Biochemist: The target is the flagellar protein FliT from Rhodobacterales.

Target sequence: MMKLLTDRMLDRWISRLEKISDDLDDEIGWVCQEMVDTEWRLDRDEHDDEEEHVREQVADLGLREVSLWAQIDRAGLLLQKYTEERERRADLSNHARLSEMAMRGEVPA

Starting nanobody, numbered sequentially along the chain: QVQLQESGGGLVQAGGSLRLSCAVSGIDIEDYPMYWYRQAPGKQRELVAIIGRFGKIKYADSAKGRFTISRDNTKNTVYLQMDNLKPEDTAVYYCNAKDAALNYWGQGTQVTVSS

A model of the two together, with the target as the first chain:
Amino acid sequence: MMKLLTDRMLDRWISRLEKISDDLDDEIGWVCQEMVDTEWRLDRDEHDDEEEHVREQVADLGLREVSLWAQIDRAGLLLQKYTEERERRADLSNHARLSEMAMRGEVPA
Amino acid sequence: QVQLQESGGGLVQAGGSLRLSCAVSGIDIEDYPMYWYRQAPGKQRELVAIIGRFGKIKYADSAKGRFTISRDNTKNTVYLQMDNLKPEDTAVYYCNAKDAALNYWGQGTQVTVSS
């Protein structure tokens, strides 16, 4: 319930989501590189019976990649929502301030 | 049917620039993370850059500060701007898109940087 958060709590959630998103970006980069590195080894070592285990490792990395993108997307959507709400609150506060200044004659025509 | 078509490669002098394009059909790229990889002869394929569906970007260390990934969802196209090119950037560059069941690759475009 984003509307129940104070401005300070909202700011803390935005900061936490940014850190989570950065950590996920690092992890997805690592997983993607590990997949192609593992596939490269498989192509060079295809004559070994242990290569079925390597193929299973590639499949496991693929499942991890899908999970990571789901987490990245969820974090991105939440970050977008929280950022938009914070901007909405700032716009409403600025409008209220400008309206009060105009009512008191403090804003030039 | 999903197709990825890279273009913009070629021969360039060290210090020069190239802009690679990846035109995509069969999927809307706004729904997918998009990738650039490269592969030099005799070497393993190397991740270069990632752009997520919400615009989050990750570069490999070798690309940071010199390469810029971007997308144009209205043209369904992904770009890789490559500046200050070095001979070690010589490779075939591949565009890649993934979903849970499928992993789509382009044919690649050759980039050759002469000293």

Structural biologist: Every structure and binding outcome here comes from computation, not measurement.

Biochemist: The first step pairs Gly52Gln with Arg53Ser in the binder's CDR2. What happens?

Structural biologist: Gly52 grazes the target's Trp69, while Arg53 lies against its Asp73 and forms a salt bridge. The pair ranks lower than the start, with no reliable placement on the target. Losing the charge pair could matter, as could adding a side chain where glycine has none.

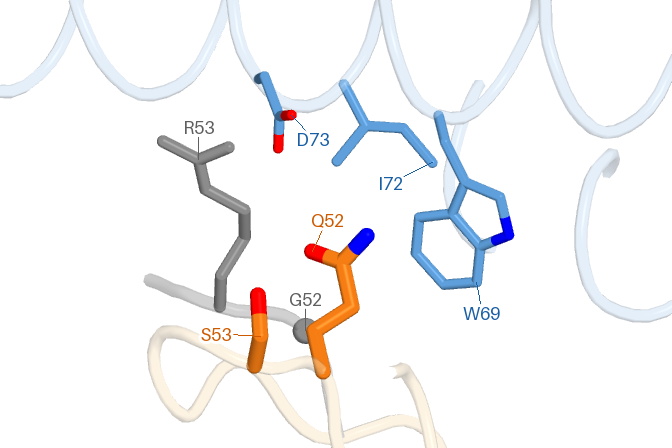
Gly52Gln and Arg53Ser near Trp69, Ile72 and Asp73, with old side chains gray, new ones orange and target residues blue. In every panel, a dashed line is a polar contact in that particular model; the text follows the consensus of the predictions, so the two can differ.

Biochemist: What about Pro33Leu in CDR1 with Lys58Arg in CDR2?

Structural biologist: Pro33 rests on the target's Trp69, and Lys58 touches its Asp25 and pairs with Asp26. This variant is predicted to bind far worse. Its position is too uncertain to read contacts from, so neither swap can be singled out.

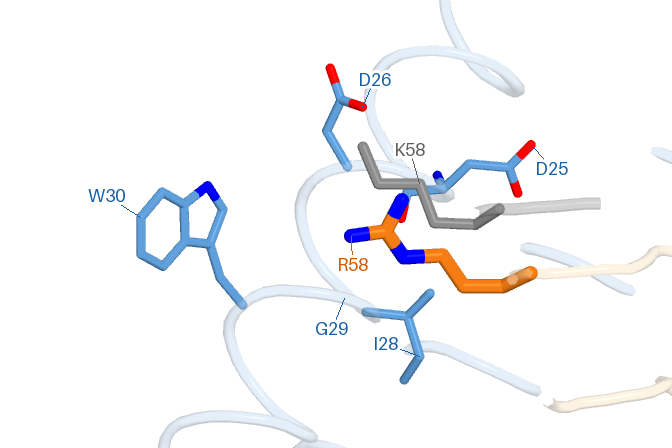
Lys58Arg beside the target's Asp25, Asp26, Gly29 and Trp30.

Biochemist: And Arg53Tyr alone?

Structural biologist: That replaces the arginine paired with the target's Asp73, and the design ranks lower. Tyrosine only brushes Asp73. A neutral ring cannot make a salt bridge, which probably explains the loss.

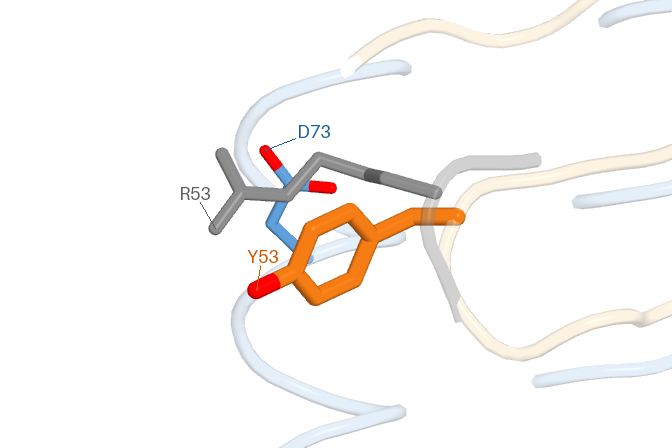
Arg53Tyr beside the target's Asp73.

Biochemist: Next come Gly52Leu, Arg53Ser, Phe54Val and, in CDR3, Lys98Tyr.

Structural biologist: On the target, Gly52 skims Trp69, Arg53 and Phe54 meet Asp73, and Lys98 forms a salt bridge with Glu65. Together the swaps are predicted to be very damaging, and no dependable pose emerges. Removing positive charges that face acidic residues is a plausible cause.

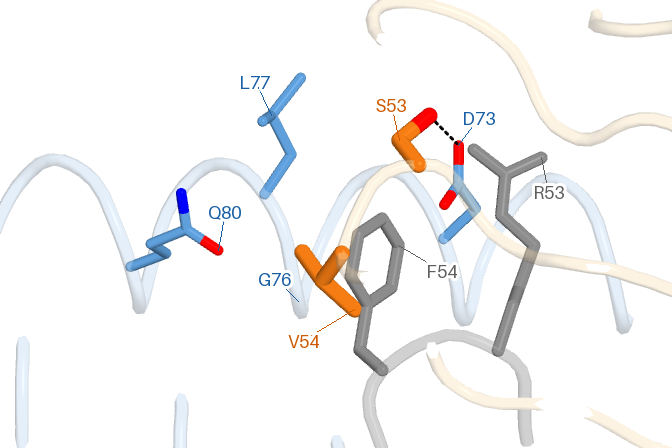
Phe54Val and Arg53Ser near the target's Asp73, Gly76, Leu77 and Gln80.

Biochemist: How does Tyr35Arg in CDR1 fare?

Structural biologist: Tyr35 sits against the target's Cys32 and Trp69 and hydrogen-bonds to Glu65 and Trp69. With arginine, the design is predicted to bind worse. It gains a salt bridge to Glu65, but that apparently cannot replace a ring that packs and carries a hydroxyl.

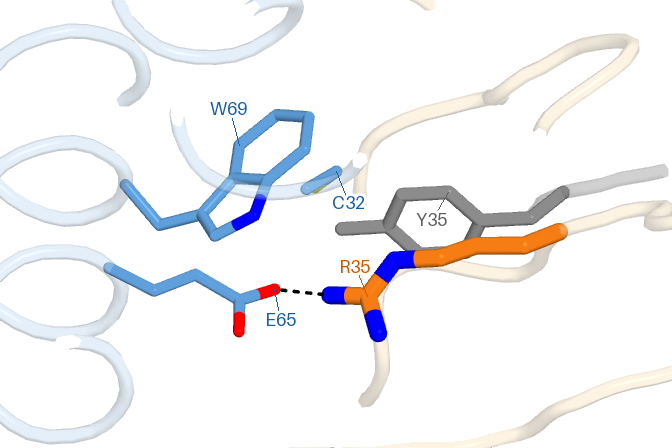
Tyr35Arg among the target's Cys32, Glu65 and Trp69.

Biochemist: Suppose we combine Pro33Val, Tyr35Phe, Phe54Leu and Lys58Leu.

Structural biologist: Pro33 and Tyr35 share the target's Trp69, Phe54 lies on Asp73, and Lys58 pairs with Asp26. The combination ranks lower. Val33 and Phe35 still meet Trp69, but the tyrosine's hydrogen bonds are gone. Leu54 just reaches Gly76, Leu58 touches Asp25 without a salt bridge, and the binder's Lys98 stops packing on Glu65. The lost polar contacts may be responsible.

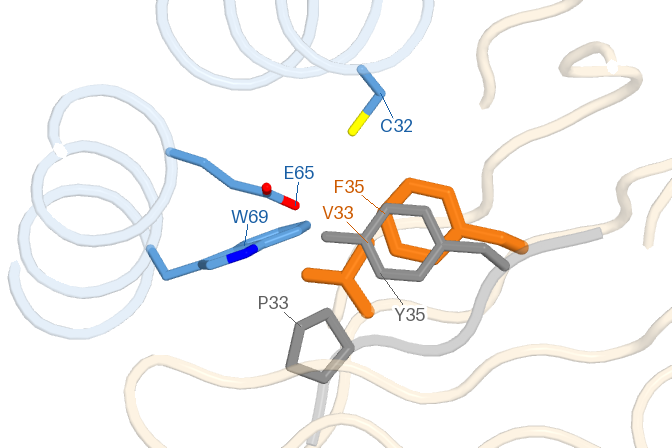
Tyr35Phe and Pro33Val near the target's Cys32, Glu65 and Trp69.

Biochemist: What do Pro33Asp and Phe54Trp do together?

Structural biologist: The proline leans on the target's Trp69 and the phenylalanine on its Asp73. Predicted binding is much worse, and the model cannot settle on a placement. An extra negative charge may suit this acidic surface poorly, or tryptophan may be too bulky.

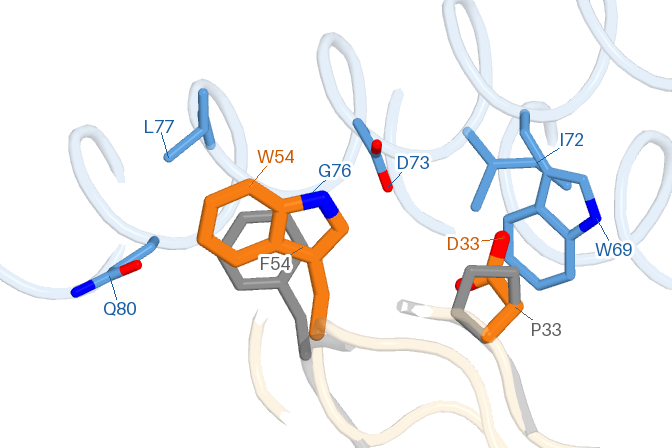
Phe54Trp and Pro33Asp near the target's Trp69, Ile72, Asp73 and Leu77, with the variant laid onto the earlier design's pose.

Biochemist: And Lys58Arg by itself?

Structural biologist: Lys58 contacts the target's Asp25 and pairs with Asp26. The swap is predicted to be tolerated, ranking about level, so the start remains the running best. Arginine keeps the salt bridge, touches Asp26 and Gly29, and hydrogen-bonds to the backbone of Asp25. That suggests the earlier drop with Pro33Leu came from the leucine or the combination.

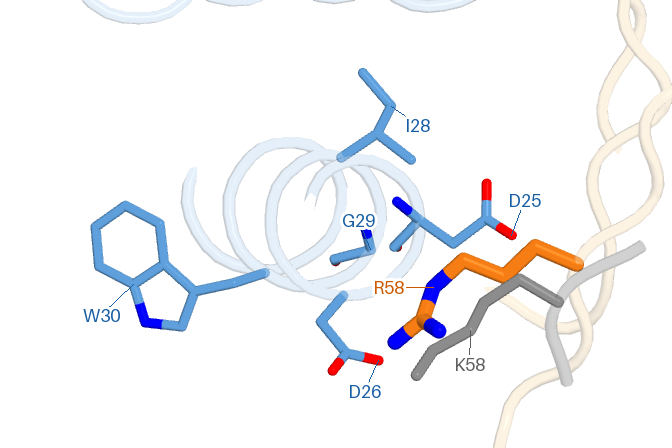
Lys58Arg alongside the target's Asp25, Asp26, Ile28 and Gly29.

Biochemist: Now take Tyr35Arg with Arg53Trp.

Structural biologist: Tyr35 engages the target's Cys32, Glu65 and Trp69, and Arg53 pairs with Asp73. This design ranks far lower and has no trustworthy pose. Tyr35Arg is already unfavorable alone, and giving up the Asp73 salt bridge probably compounds it.

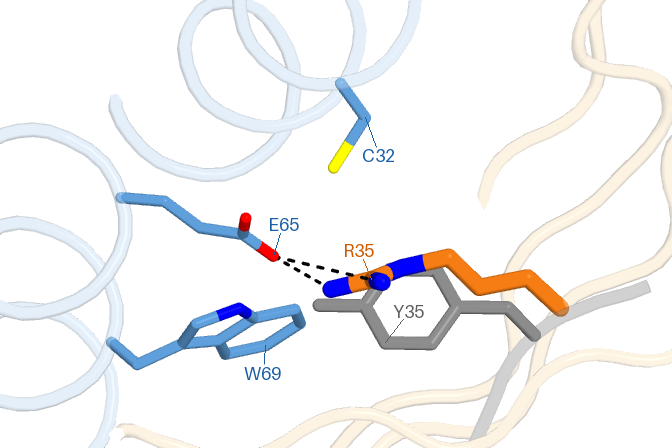
Tyr35Arg with the target's Cys32, Glu65 and Trp69.

Biochemist: What about Lys98Arg?

Structural biologist: Lys98 lies along the target's Glu65 and forms a salt bridge with it. The swap is predicted to be advantageous and gives a new running best. Arginine still touches Glu65, adds packing on Met35 and makes its salt bridge with Glu39. Its longer reach and broad charged tip probably let it use more of this patch.

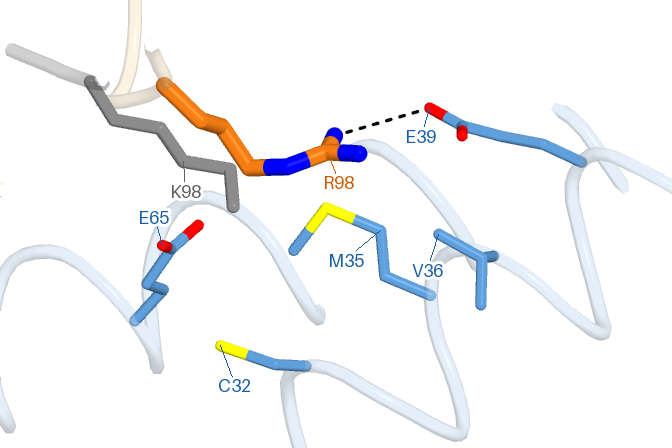
Lys98Arg near the target's Met35, Val36, Glu39 and Glu65.

Biochemist: On that design, how do Pro33Ile and Lys58Gln fare?

Structural biologist: Pro33 contacts the target's Trp69, and Lys58 its Asp25 and Asp26. The pair ranks lower, and the binder shifts. Ile33 touches Asp25 and Trp69, and Gln58 meets Asp26 and Trp30. The binder's Leu47 picks up Trp30 and Gln33, while Tyr35 trades Cys32 for Gly29 and loses its hydrogen bonds. Displacing that tyrosine may be the main cost.

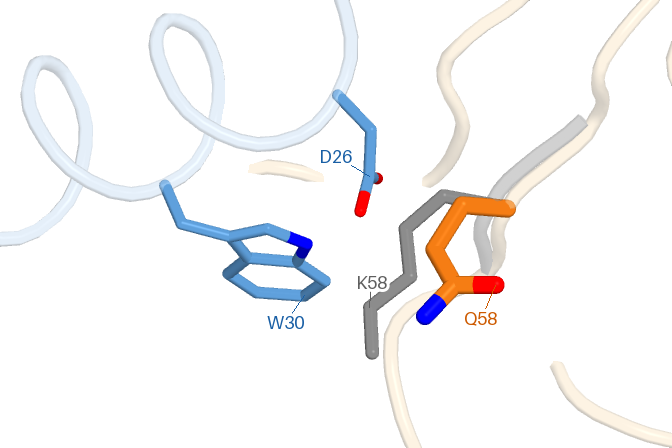
Lys58Gln near the target's Asp26 and Trp30, with the old binder laid onto the new pose.

Biochemist: Then Pro33Met, Arg53Lys, Phe54His and Arg98Ile together?

Structural biologist: Pro33 meets the target's Trp69, Arg53 and Phe54 its Asp73, and Arg98 its Met35, Glu39 and Glu65. The set is predicted to bind much worse, with no credible arrangement of the complex. Isoleucine cannot pair with either glutamate, which is one possible cause among several.

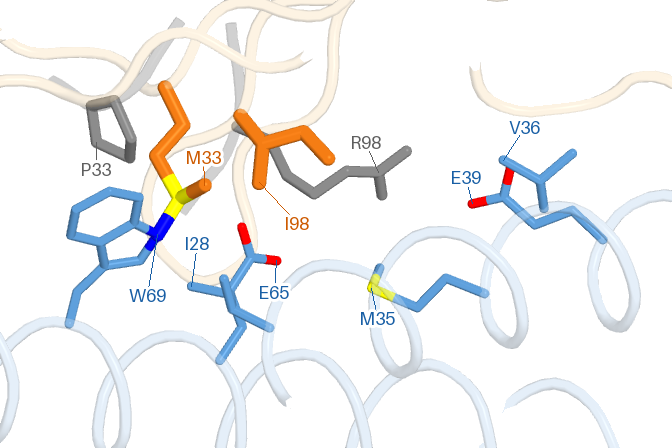
Arg98Ile and Pro33Met near the target's Met35, Glu39, Glu65 and Trp69.

Biochemist: What happens with Tyr35Met?

Structural biologist: In the running best, Tyr35 touches the target's Cys32 and hydrogen-bonds to Glu65 and Trp69. Methionine is predicted to be damaging. It keeps only the Cys32 contact. Elsewhere, the binder's Ile50 loses Ile28, Lys56 loses its bond to Ser21, and Arg98 leaves Met35. Tyrosine's hydrogen bonds seem to help seat the wider interface.

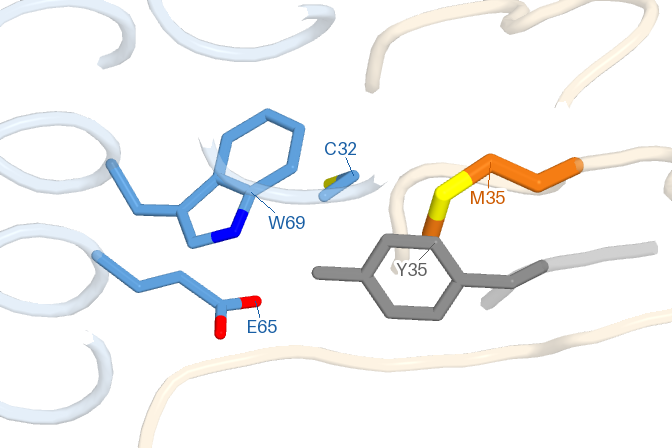
Tyr35Met beside the target's Cys32, Glu65 and Trp69.

Biochemist: And Phe54Leu with Lys56Arg, both in CDR2?

Structural biologist: Phe54 rests on the target's Asp73. Lys56 hydrogen-bonds to Ser21, touches Ile72 and pairs with Asp25. The variant ranks higher and becomes the running best. Leu54 contacts both Asp73 and Leu77. Arg56 lies against Ser21, Asp25 and Ile72, with salt bridges to Asp22 and Asp25. Leucine may suit the hydrophobic Leu77, and arginine the neighboring carboxylates, but neither swap is tested alone.

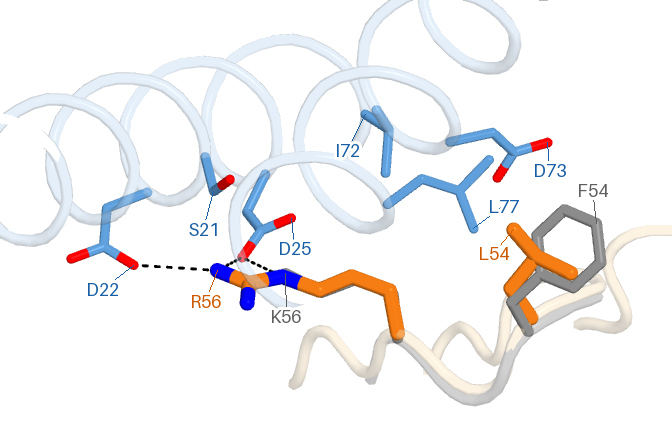
Lys56Arg and Phe54Leu near the target's Asp22, Asp25, Ile72, Asp73 and Leu77.

Biochemist: From there, consider Pro33His, Lys58Ile, Arg98Lys and, also in CDR3, Ala101Thr.

Structural biologist: Pro33 sits on the target's Trp69, and Lys58 touches Asp25 and pairs with Asp26. Arg98 touches Met35 and here pairs with Glu65, while Ala101 has no steady partner. This set is predicted to bind better, so it is the new running best.

His33 keeps Trp69, Ile58 keeps Asp25 without a salt bridge, Lys98 pairs with Glu65, and Thr101 still has no steady partner. The binder's framework residues Gln44 and Arg45 gain packing on Asp37 and Val36, while Ile50 loses Ile28, Leu54 loses Leu77, and Arg56 packs less against Asp25. These mixed changes don't clearly explain the gain.

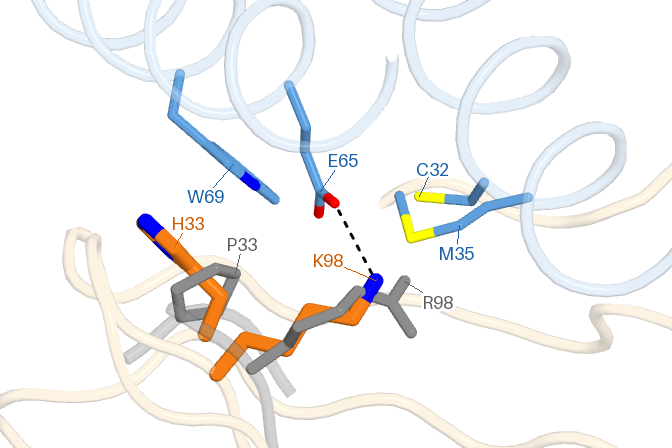
Arg98Lys and Pro33His near the target's Cys32, Met35, Glu65 and Trp69.

Biochemist: What about His33Tyr, Tyr35Phe, Leu54Met and Ile57Val on that design?

Structural biologist: His33 contacts the target's Trp69, Tyr35 hydrogen-bonds to Glu65 and Trp69, Leu54 meets Asp73, and Ile57 in CDR2 grazes Asp25. The result ranks far lower. Tyr33 keeps Trp69 and adds a hydrogen bond to Asp73, Met54 moves to Leu77, Val57 has no steady contact, and Arg56 trades Ile72 for Ser21. Phe35 packs against Cys32 and Trp69 but lacks the hydroxyl, a likely contributor given the other results at that position.

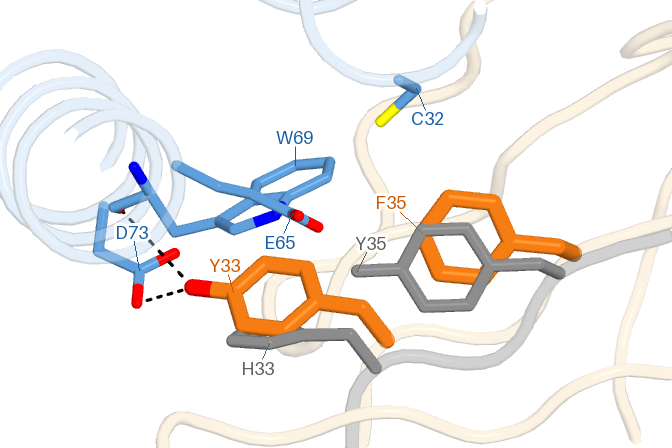
Tyr35Phe and His33Tyr near the target's Cys32, Glu65, Trp69 and Asp73.

Biochemist: And Ala100Tyr in CDR3?

Structural biologist: Ala100 makes only glancing contact with the target's Val66. The ranking is essentially unchanged, and the running best stands. Tyrosine settles against Val66, but the binder's Gln44 loses its packing on Asp37. There seems to be room for a ring, with no net benefit.

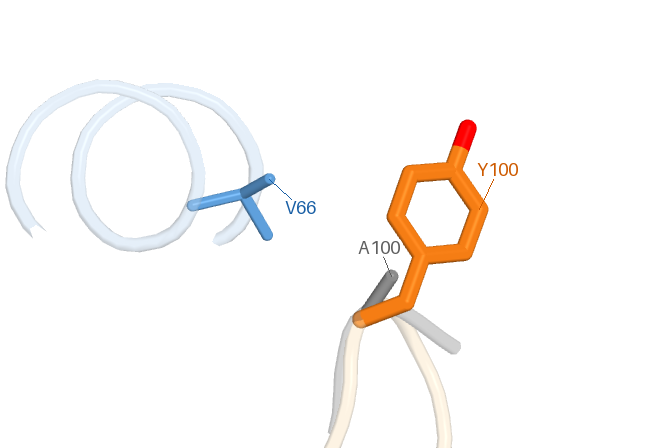
Ala100Tyr beside the target's Val66.

Biochemist: Which design comes out best overall?

Structural biologist: The one carrying Pro33His, Phe54Leu, Lys56Arg, Lys58Ile and Ala101Thr, with position 98 back to lysine. It ranks far higher than the start, and its interface is predicted with confidence.

Final sequence: QVQLQESGGGLVQAGGSLRLSCAVSGIDIEDYHMYWYRQAPGKQRELVAIIGRLGRIIYADSAKGRFTISRDNTKNTVYLQMDNLKPEDTAVYYCNAKDATLNYWGQGTQVTVSS

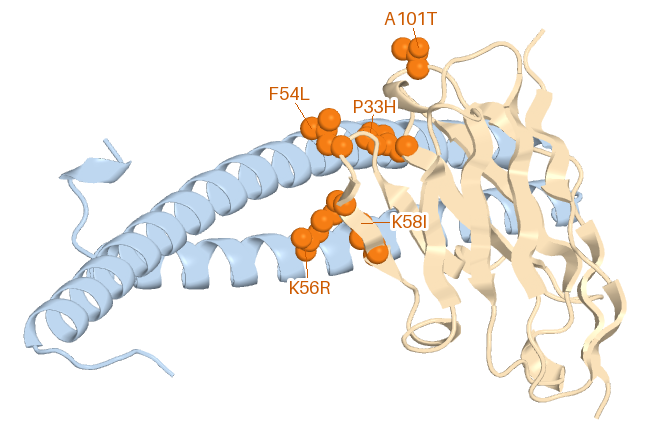
The final complex, with the target pale blue, the binder pale orange and side chains that differ from the start as orange spheres.

Biochemist: So what does this target want from a binder?

Structural biologist: The predictions favor a packed center flanked by positive charges, set against acidic helices. The clearest preference is the binder's Tyr35, whose ring meets the target's Cys32 and which hydrogen-bonds to Glu65 and Trp69. His33 and Ile50 also cover Trp69. The framework contributes through Tyr37, Gln44, Arg45 and Leu47, along the target's Gly29 to Trp40, though those positions are never varied.

Around that center, they favor lysine or arginine at binder position 98 near Glu65, and arginine at 56 facing Asp22 and Asp25, with leucine at 54 on Asp73. The latter two are supported only as a pair. Arg53 is worth keeping, since every variant replacing it ranks lower, although its salt bridge is not among the final design's main contacts. Position 58 can do without its charge, at least in the final combination.

The predictions argue against replacing Tyr35 or removing the charge at 53 or 98, and more tentatively against an acid at 33 or a bulky residue at 52. Extra contacts alone, as with Tyr100, need not improve predicted binding.